How an antibody meets a lone tryptophan on a phage connector protein

A single tryptophan, the only one in the target, is part of the surface this antibody is modelled to cover. The target is a phage gp6-like head-tail connector protein, and the binder is an antibody Fv with a heavy chain (HC) and a light chain (LC). Every structure and outcome here is a model's prediction; none has been measured.

Target sequence: MTLEELKLAMRIDHNFDDGFIQRLKDTAEDYIKDAVTLSPNRDAFFQNNPKFDTAVMFLVGAWYEQRVSSMDKALQEIPFGVTNFIQQFRGAYTDGI

Starting antibody, the first reference: VH: EVQLQESGAELMKPGASVKISCKATGYTFSNNIMEWIKQRPGHSLEWIGEIDIDDGSTYYNEKVKGKVTFTADASSNTAYMQLSSLTSEDSAVYYCARLDTRNGYWGQGTTLTVSS VL: DIELTQSPATLSVTPGDSVSLSCRASQSVAPLLHWYQQKSHESPRLLIKYAKKRMSGIPSRFSGSGSGTDFTLSINSVETEDFGVYFCQQSLGRPLTFGGGTKLDIK

This is the structural model for those sequences.
């Protein structure tokens, strides 16, 4: 998933936050992959994976919205929908061999 | 292996300008954003801002507005930070870093001393 | 700006002691809170990412905990190589910010 695809999903039509959104995207990808497996071969499982792309979109969207909040309301570290995707990935994961 | 190599230490007079470089080698990340961090002696780390080496886009901490200018050379994968109108408050170690989530790569630091 | 407050400023311990270092954020940042170690005359080194995820090559005596605004770095059975300064850092918002640091000293 590209930055432009992510911005489209988030309904962002400017470039002001591109560096920040890119960092959140890379963070979300790494966070999800680490929660599934630490295997050095893991990247192939997540390539061309619409569920992974959806999970990343949810996580970046949540963090991007949270950045403007002054409230202490993090009852969950990540959205419940992302947790469900992580559980599905754990059950489906193979090293691709 | 990822390596961030910064330019050497600088001794400068007040009112001058200085340009610090950071060359990145050995990485294949999806983005090419370089962070700059200041650390005065006995103080914590202060984020100065960031530059995308590939397209030159920048974001500055409001506290450094007008003091700092980032530039980059995509062909050599090098980021630059220029500090202008130097004062003793600019004396610090300056780091370039990758503060993305994978490995936290840091340059070795560039010591800037501003004295009359 | 998201402010990170670290406490205590200094811990003096004997090797073998176990310690906890505190970081408090001015708003919820979980899980985007990270821990660094900085030894004298060295660049910072990332120890823990995402509040709890130990980086590859970091000894298991280091662990991170906490959520929301309150975070802790724990070191079980401190070794002589662990002395230095520890910083927390948040990546939820710009500007990125660091805590004031906790210096871990030999007693």
């Amino acid at each position: 998933m590209t930055l432009e695809e992510l911005k489209l999903a988030m309904r962002i039509d400017h470039n002001f936050d591109d560096g920040f959104i890119q960092r959140l995207k890379d963070t979300a990808e790494d966070y999800i992959k680490d929660a599934v497996t630490l295997s050095p071969n893991r990247d192939a499982f997540f390539q061309n994976n619409p569920k992974f792309d959806t999970a990343v979109m949810f996580l970046v969207g949540a963090w991007y919205e949270q950045r403007v909040s002054s409230m202490d309301k993090a009852l969950q570290e990540i959205p419940f929908g992302v947790t469900n995707f992580i559980q599905q990935f754990r059950g489906a994961y193979t090293d691709g061999i | 292996e990822v390596q961030l190599q910064e330019s050497g230490a600088e001794l400068m007079k007040p009112g001058a300008s200085v340009k610090i470089s950071c060359k990145a080698t050995g990485y294949t990340f999806s983005n090419n954003i370089m962070e700059w961090i200041k650390q005065r002696p006995g103080h914590s780390l202060e984020w100065i801002g960031e530059i995308d080496i590939d397209d030159g886009s920048t974001y500055y901490n409001e506290k450094v507005k007008g003091k700092v200018t980032f530039t980059a050379d995509a062909s050599s994968n090098t980021a630059y930070m220029q500090l202008s109108s130097l004062t003793s408050e600019d004396s610090a170690v300056y780091y370039c870093a990758r503060l993305d989530t994978r490995n936290g790569y840091w340059g070795q630091g560039t010591t800037l001393t501003v004295s009359s | 700006d998201i402010e990170l407050t670290q406490s205590p400023a200094t811990l003096s311990v004997t090797p073998g002691d176990s310690v906890s270092l505190s970081c408090r954020a001015s708003q919820s940042v979980a899980p985007l809170l990270h821990w660094y170690q900085q030894k004298s005359h060295e660049s910072p080194r990332l120890l823990i990412k995402y509040a709890k995820k130990r980086m590859s090559g970091i000894p298991s005596r280091f662990s991170g905990s906490g959520s929301g605004t309150d975070f802790t770095l724990s070191i079980n059975s401190v070794e002589t190589e662990d002395f230095g300064v520890y910083f927390c850092q948040q990546s939820l918002g710009r500007p990125l910010t660091f805590g004031g640091g906790t210096k871990l000293d030999i007693k």

Residues are numbered sequentially along each chain. The tryptophan is target Trp63, touched by LC Pro31, Leu32 and Leu92. Nearby, target Asp30 and Asp34 form salt bridges with LC Lys49, and target Arg23 forms them with HC Glu35 and Glu50. Each variant below is compared with the reference of the moment.

Is the variant with LC glutamine 27 to isoleucine and proline 31 to leucine, both in CDR-L1, predicted to be a stronger or weaker binder than the reference? Gln27 lightly brushes target Gln66, Arg67, Ser69 and Ser70, while Pro31 rests against target Tyr31, Trp63 and Glu77. Weaker. Leu31 gains target Ile78 but lets go of Trp63, and Ile27 only grazes Asp72. The lost tryptophan contact is a plausible cost.

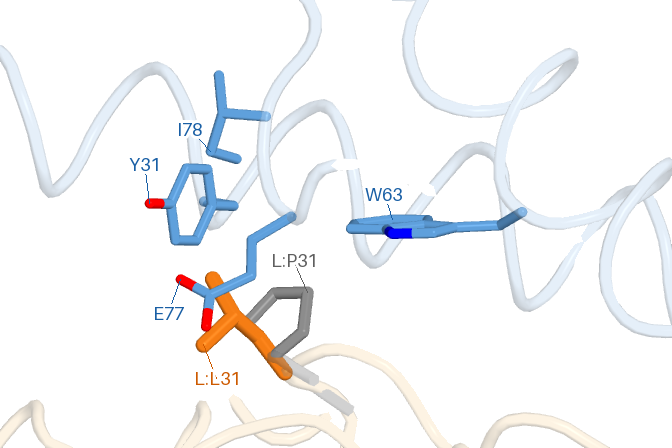
Close-up of LC proline 31 to leucine, with the old side chain in gray, the new one in orange, and target Tyr31, Trp63, Glu77 and Ile78 in blue. In every panel, a dashed line is a polar contact in that particular model; the text follows the consensus of the predictions, so the two can differ.

Would LC proline 31 to leucine, lysine 49 to tyrosine, leucine 92 to phenylalanine and arginine 94 to lysine together be expected to raise or lower binding? Besides Pro31, already described, Lys49 bridges target Asp30 and Asp34, Leu92 (CDR-L3) covers Trp63, Gln66 and Arg67, and Arg94 pairs with Asp17 and touches Phe20. Lower it, most likely, and by a lot. The model settles on no reliable placement, so there are no new contacts to read. Tyrosine 49 lacks the positive charge those aspartates can pair with, which may contribute.

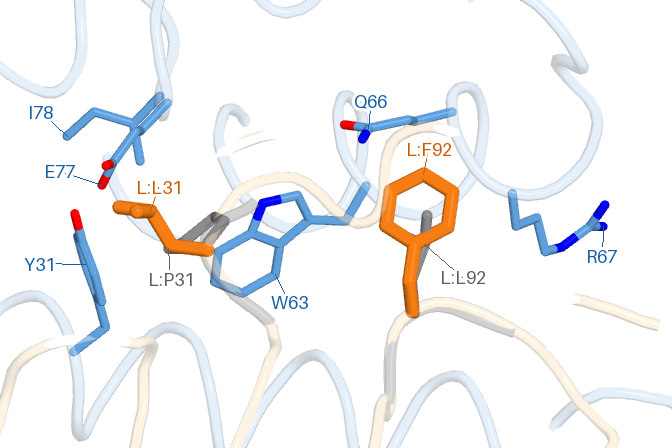
Close-up of LC leucine 92 to phenylalanine and proline 31 to leucine, laid onto the earlier design's pose, with target Tyr31, Trp63, Gln66, Arg67, Glu77 and Ile78.

For LC valine 29 to histidine with leucine 92 to glutamate, which way is binding predicted to move? Val29 only skims target Gln66; Leu92 covers Trp63, Gln66 and Arg67. Sharply downward. Again the binder cannot be placed with confidence. A charged glutamate is probably a poor stand-in for a greasy side chain against tryptophan.

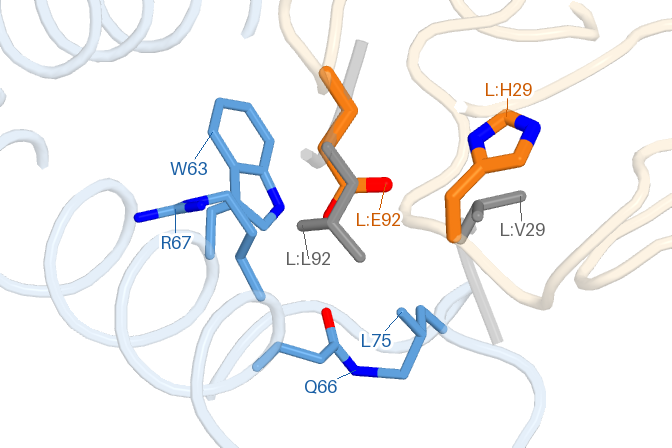
Close-up of LC leucine 92 to glutamate and valine 29 to histidine, with target Trp63, Gln66, Arg67 and Leu75.

Is the variant with LC proline 31 to phenylalanine and proline 95 to valine predicted to be stronger or weaker than the reference? Pro31 touches target Tyr31, Trp63 and Glu77; Pro95 has no steady contact. Stronger. Phe31 keeps all three neighbors and adds Ile78, while Val95 still touches nothing. Elsewhere, HC Glu35 loses its salt bridge with target Arg23, and the backbone of LC Gly93 gains a hydrogen bond to that arginine. The larger aromatic surface at 31 is a likely help. Both substitutions carry forward into the reference.

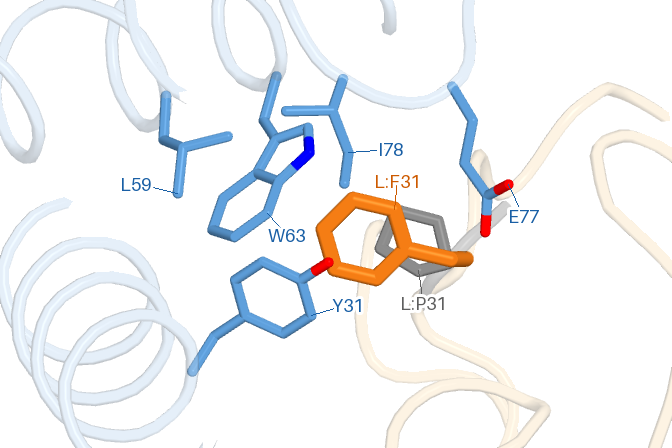
Close-up of LC proline 31 to phenylalanine, with target Tyr31, Leu59, Trp63, Glu77 and Ile78.

Would LC serine 28 to threonine, alanine 30 to isoleucine, leucine 32 to isoleucine and tyrosine 50 to glutamine be expected to raise or lower binding? Ser28 hydrogen-bonds to target Gln66, Ala30 grazes Trp63 and Gln66, and Leu32 lies on Trp63. Tyr50 (CDR-L2) covers Thr27, Asp30 and Tyr31, with a hydrogen bond to Asp30. Lower it, most likely. Both isoleucines reach Trp63, but Gln50 keeps only Thr27 and Thr28 loses its partner. The missing polar links may outweigh the added grease.

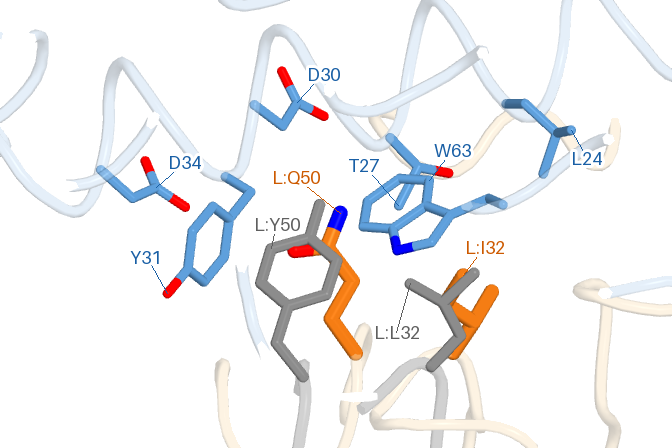
Close-up of LC tyrosine 50 to glutamine and leucine 32 to isoleucine, with target Leu24, Thr27, Asp30, Tyr31, Asp34 and Trp63.

For LC leucine 32 to phenylalanine with lysine 49 to arginine, which direction is predicted? Leu32 lies on target Trp63, and Lys49 bridges Asp30 and Asp34. Downward, and steeply. Phe32 touches Leu24, Thr27 and Trp63, yet the whole pose shifts: Arg49 keeps only Asp30, and LC Tyr50 loses Asp30. The bulkier ring may force that shift, though the two substitutions cannot be separated.

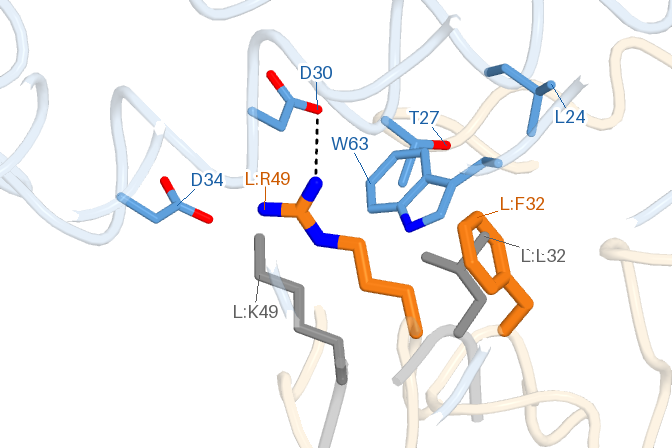
Close-up of LC leucine 32 to phenylalanine and lysine 49 to arginine, with target Leu24, Thr27, Asp30, Asp34 and Trp63.

Is a variant with LC alanine 30 to glycine, leucine 32 to phenylalanine, tyrosine 50 to phenylalanine and leucine 92 to isoleucine predicted to be stronger or weaker? Ala30 grazes target Trp63 and Gln66, Leu32 and Leu92 both lie on Trp63, and Tyr50 holds Asp30. Far weaker. No trustworthy pose emerges. Phenylalanine 50 has no hydroxyl to hydrogen-bond with Asp30, one possible factor among four.

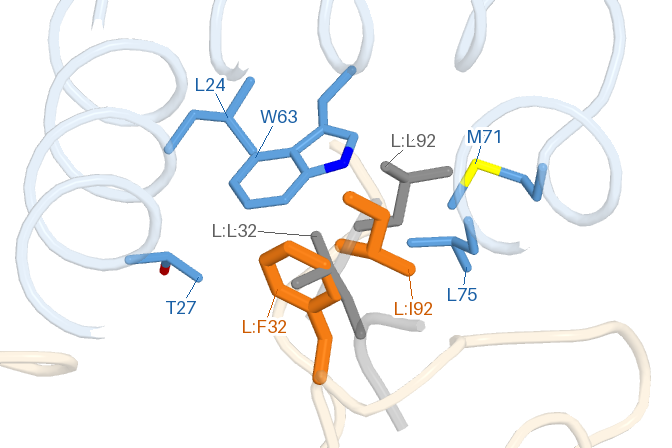
Close-up of LC leucine 92 to isoleucine and leucine 32 to phenylalanine, with target Leu24, Thr27, Trp63, Met71 and Leu75.

Would LC phenylalanine 31 to serine and leucine 32 to arginine be expected to raise or lower binding? Phe31 covers target Tyr31, Trp63, Glu77 and Ile78; Leu32 lies on Trp63. Lower it greatly, most likely. The modelled position is too uncertain to read contacts from. Trading two greasy side chains for a small polar one and a charged one probably weakens the hold on Trp63.

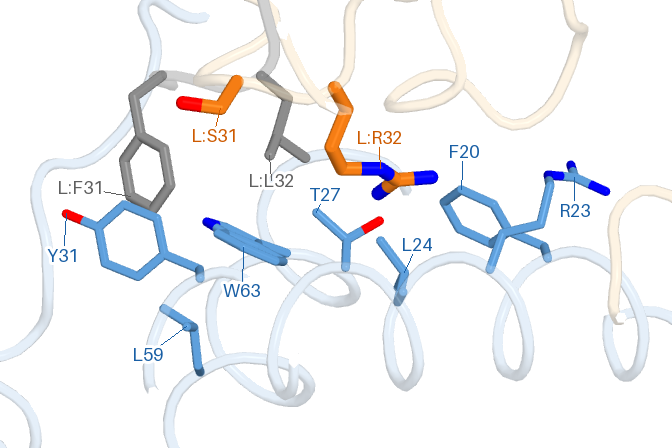
Close-up of LC leucine 32 to arginine and phenylalanine 31 to serine, with target Phe20, Arg23, Leu24, Thr27, Tyr31, Leu59 and Trp63.

For LC lysine 53 to tyrosine with glycine 93 to tryptophan, which way is binding predicted to move? Lys53 rests on target Asp34, and the backbone of Gly93 hydrogen-bonds to Arg23. Downward, by a large step. Tyr53 touches Tyr31 and Asp34, and Trp93 lies on Arg67, but the backbone bond to Arg23 is gone, even as LC Arg94 gains a salt bridge with Asp17. Tryptophan's bulk may be what costs that backbone bond.

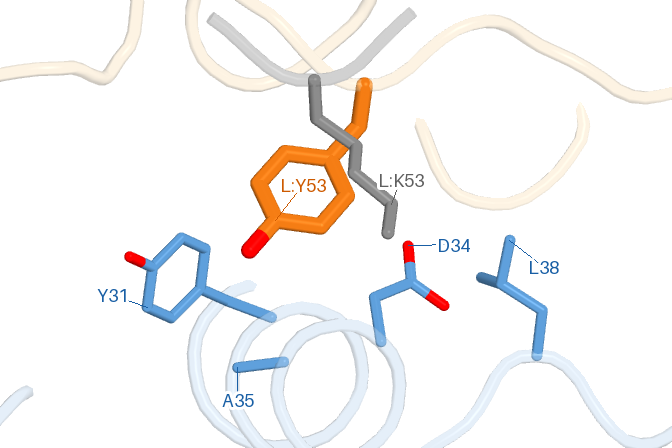
Close-up of LC lysine 53 to tyrosine, with target Tyr31, Asp34, Ala35 and Leu38.

Is the variant with LC serine 28 to arginine, leucine 32 to phenylalanine, tyrosine 50 to phenylalanine and arginine 94 to histidine predicted to be stronger or weaker? Ser28 bonds to target Gln66, Leu32 lies on Trp63, Tyr50 holds Asp30, and Arg94 touches Phe20 while its backbone bonds to Arg23. Much weaker. The model offers no dependable arrangement. The hydroxyl missing at position 50 may again matter, but nothing isolates it.

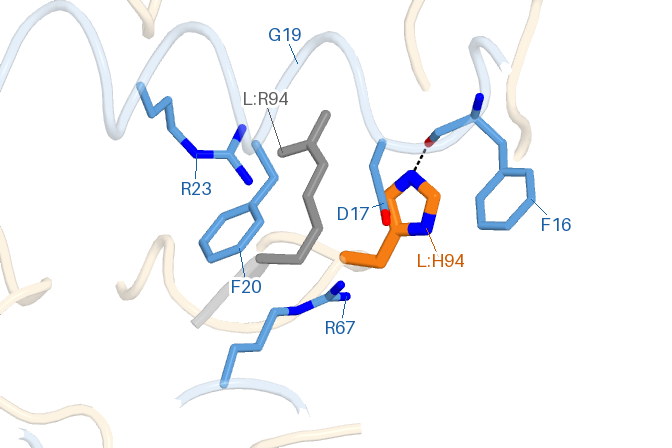
Close-up of LC arginine 94 to histidine, with target Phe16, Asp17, Gly19, Phe20, Arg23 and Arg67.

Would LC phenylalanine 31 to glutamate, lysine 49 to arginine, glycine 93 to leucine and leucine 96 to tyrosine be expected to raise or lower binding? Phe31 borders target Glu77 as well as Trp63, Lys49 bridges Asp30 and Asp34, the Gly93 backbone bonds to Arg23, and Leu96 lies on Arg23. Lower it substantially, most likely. Placement is again unreliable. Glutamate 31 would bring negative charge toward Glu77, a plausible source of repulsion.

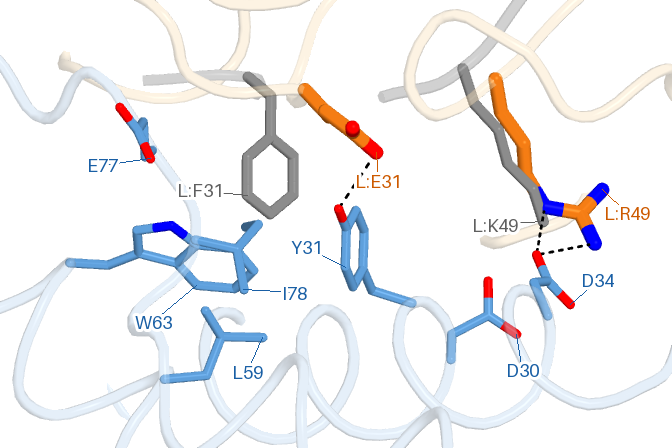
Close-up of LC phenylalanine 31 to glutamate and lysine 49 to arginine, with target Asp30, Tyr31, Asp34, Leu59, Trp63, Glu77 and Ile78.

For HC isoleucine 33 to tryptophan, aspartate 100 to asparagine and glycine 104 to aspartate, with LC alanine 30 to leucine, which direction is predicted? HC Ile33 (CDR-H1) and Gly104 have no steady contact, HC Asp100 (CDR-H3) sits near target Asp26, which has the same charge, and LC Ala30 grazes Trp63 and Gln66. Upward. HC Trp33 covers Asp18, Gly19 and Gln22, HC Asn100 touches Arg23, and LC Leu30 rests on Gln66; HC Asp104 still touches nothing. The large new surface at HC 33 probably helps, but the four arrive together. All carry forward into the reference.

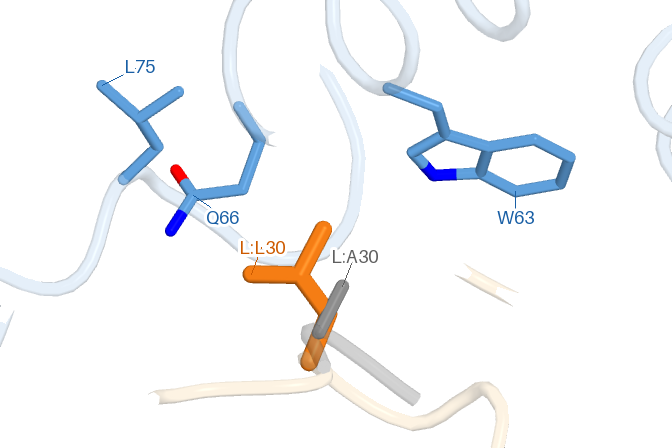
Close-up of LC alanine 30 to leucine, with target Trp63, Gln66 and Leu75.

Is the variant with HC glutamate 50 to glutamine and threonine 101 to histidine predicted to be stronger or weaker? Glu50 touches target Gly19 and bridges Arg23; Thr101 skims Asp30. Neither, about on par. Gln50 keeps Gly19 without the salt bridge, and His101 finds no steady contact. HC Arg102 gains a salt bridge with Asp43, which may offset the one lost.

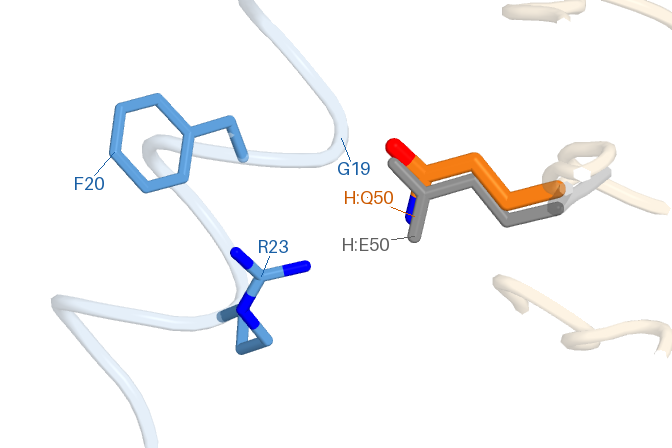
Close-up of HC glutamate 50 to glutamine, with target Gly19, Phe20 and Arg23.

Would HC tryptophan 33 to phenylalanine, aspartate 55 to asparagine and asparagine 100 to threonine, with LC leucine 30 to arginine, be expected to raise or lower binding? HC Trp33 covers target Asp18, Gly19 and Gln22, HC Asp55 touches nothing, HC Asn100 meets Arg23, and LC Leu30 rests on Gln66. Lower it, most likely. LC Arg30 gains Trp63 and hydrogen bonds to Gln66 and the backbone of Gln76, and HC Thr100 keeps Arg23, but HC Phe33 loses Asp18. The smaller ring at HC 33 may be part of the cost.

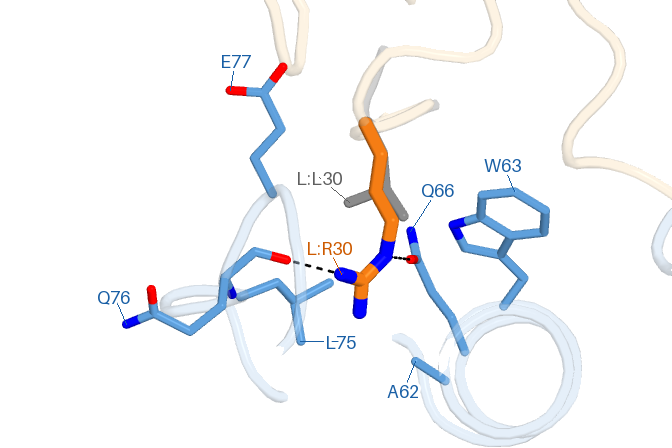
Close-up of LC leucine 30 to arginine, with target Ala62, Trp63, Gln66, Leu75, Gln76 and Glu77.

For LC leucine 32 to lysine with serine 91 to histidine, which way is binding predicted to move? Leu32 lies on target Trp63; Ser91 lightly meets Phe20, Arg23 and Leu24. Strongly downward. The pose cannot be trusted. Lysine's charge probably suits this greasy contact badly.

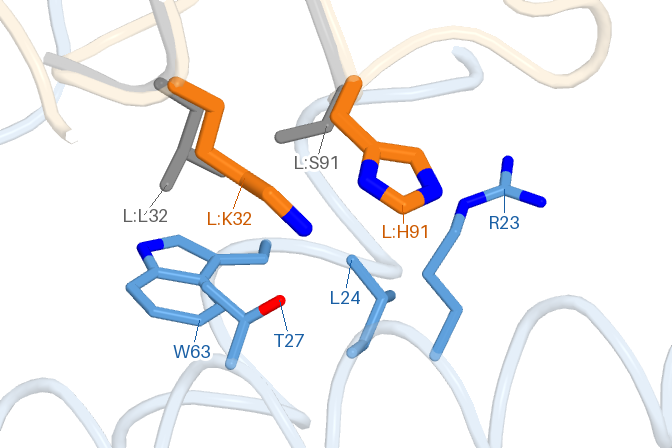
Close-up of LC leucine 32 to lysine and serine 91 to histidine, laid onto the earlier design's pose, with target Arg23, Leu24, Thr27 and Trp63.

Is the variant with HC threonine 101 to arginine, and LC phenylalanine 31 to tyrosine, leucine 92 to valine and leucine 96 to alanine, predicted to be stronger or weaker? HC Thr101 skims target Asp30, LC Phe31 covers Tyr31, Trp63, Glu77 and Ile78, LC Leu92 lies on Trp63 and Gln66, and LC Leu96 on Arg23. Far weaker. HC Arg101 gains Thr27 and Asp30, but LC Tyr31 only brushes Glu77, Val92 only brushes Phe20 and Arg67, and Ala96 touches nothing steadily. Losing so much contact with Trp63 is the likeliest reason.

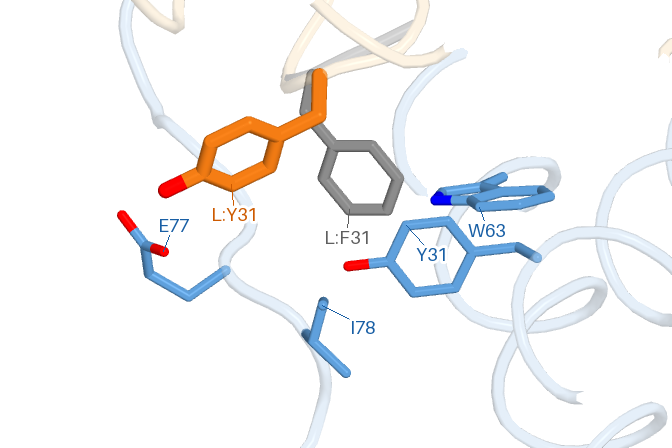
Close-up of LC phenylalanine 31 to tyrosine, with target Tyr31, Trp63, Glu77 and Ile78.

Would HC arginine 102 to aspartate and LC leucine 32 to phenylalanine be expected to raise or lower binding? HC Arg102 hydrogen-bonds to the backbone of target Leu38 and Ser39 and lies along Arg42; LC Leu32 rests on Trp63. Lower it markedly, most likely. LC Phe32 touches Leu24, Thr27 and Trp63, but LC Lys49 loses both salt bridges. HC Asp102 now sits near Asp30, where like charges probably repel.

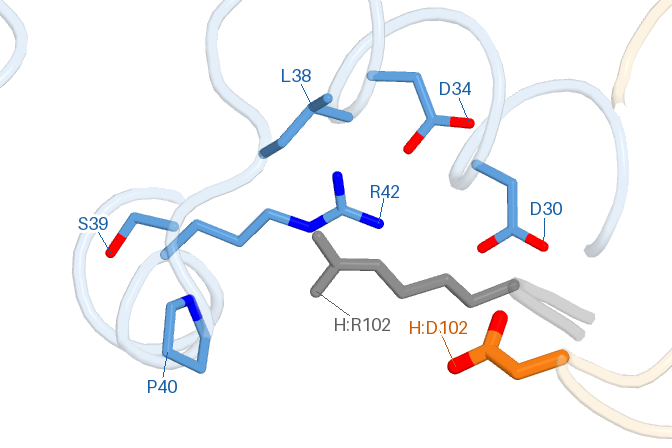
Close-up of HC arginine 102 to aspartate, with target Asp30, Asp34, Leu38, Ser39, Pro40 and Arg42.

For LC leucine 30 to asparagine, leucine 32 to phenylalanine, serine 91 to asparagine and leucine 92 to aspartate, which direction is predicted? Leu30 rests on target Gln66, Leu32 on Trp63, and Leu92 on both, while Ser91 lightly meets Phe20, Arg23 and Leu24. Downward, and far. No firm pose results. A charged aspartate in place of Leu92 is probably unwelcome against Trp63.

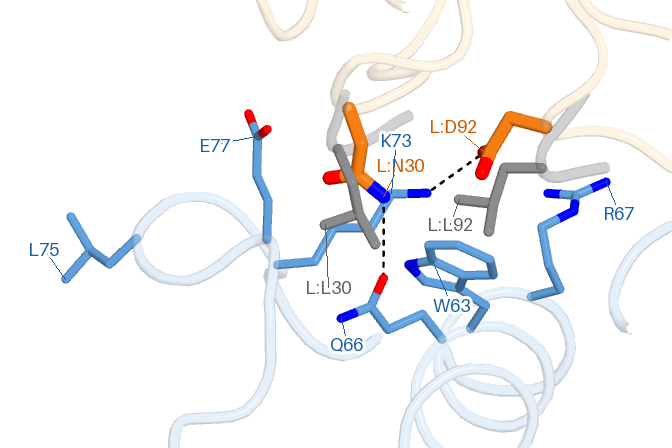
Close-up of LC leucine 30 to asparagine and leucine 92 to aspartate, with target Trp63, Gln66, Arg67, Lys73, Leu75 and Glu77.

The best design overall is therefore the reference with HC Trp33, Asn100 and Asp104 and LC Leu30, Phe31 and Val95. It is predicted to bind far better than the starting antibody, with moderate confidence in its modelled interface.

Final sequence: VH: EVQLQESGAELMKPGASVKISCKATGYTFSNNWMEWIKQRPGHSLEWIGEIDIDDGSTYYNEKVKGKVTFTADASSNTAYMQLSSLTSEDSAVYYCARLNTRNDYWGQGTTLTVSS VL: DIELTQSPATLSVTPGDSVSLSCRASQSVLFLLHWYQQKSHESPRLLIKYAKKRMSGIPSRFSGSGSGTDFTLSINSVETEDFGVYFCQQSLGRVLTFGGGTKLDIK

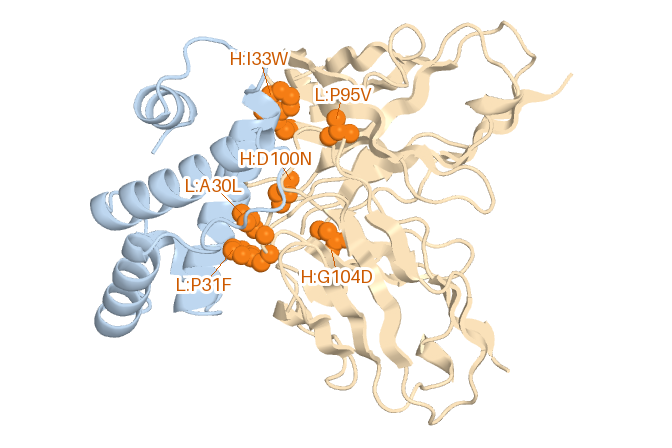
The whole final complex, with the target in pale blue, the binder in pale orange, and the side chains that differ from the start as orange spheres.

What does this target want? Around Trp63, the predictions favor greasy side chains of particular shapes: phenylalanine at LC 31, and leucine at LC 32 and 92. Every replacement tried at 32 or 92, whether charged, aromatic or merely a different aliphatic, sits in a variant that ranks lower, though always alongside other substitutions. Facing target Asp30 and Asp34, they favor keeping LC Lys49 and the hydroxyl of LC Tyr50; even arginine at 49 appears only in poorer variants. Near target Arg23, LC Gly93 is best left small, while HC Glu50 looks replaceable by glutamine, at least alongside histidine 101. Tryptophan at HC 33 and arginine at HC 102 also look worth keeping, with less certainty. The main things to avoid are charge against Trp63, negative charge near the target's acidic residues, and bulk at LC 93.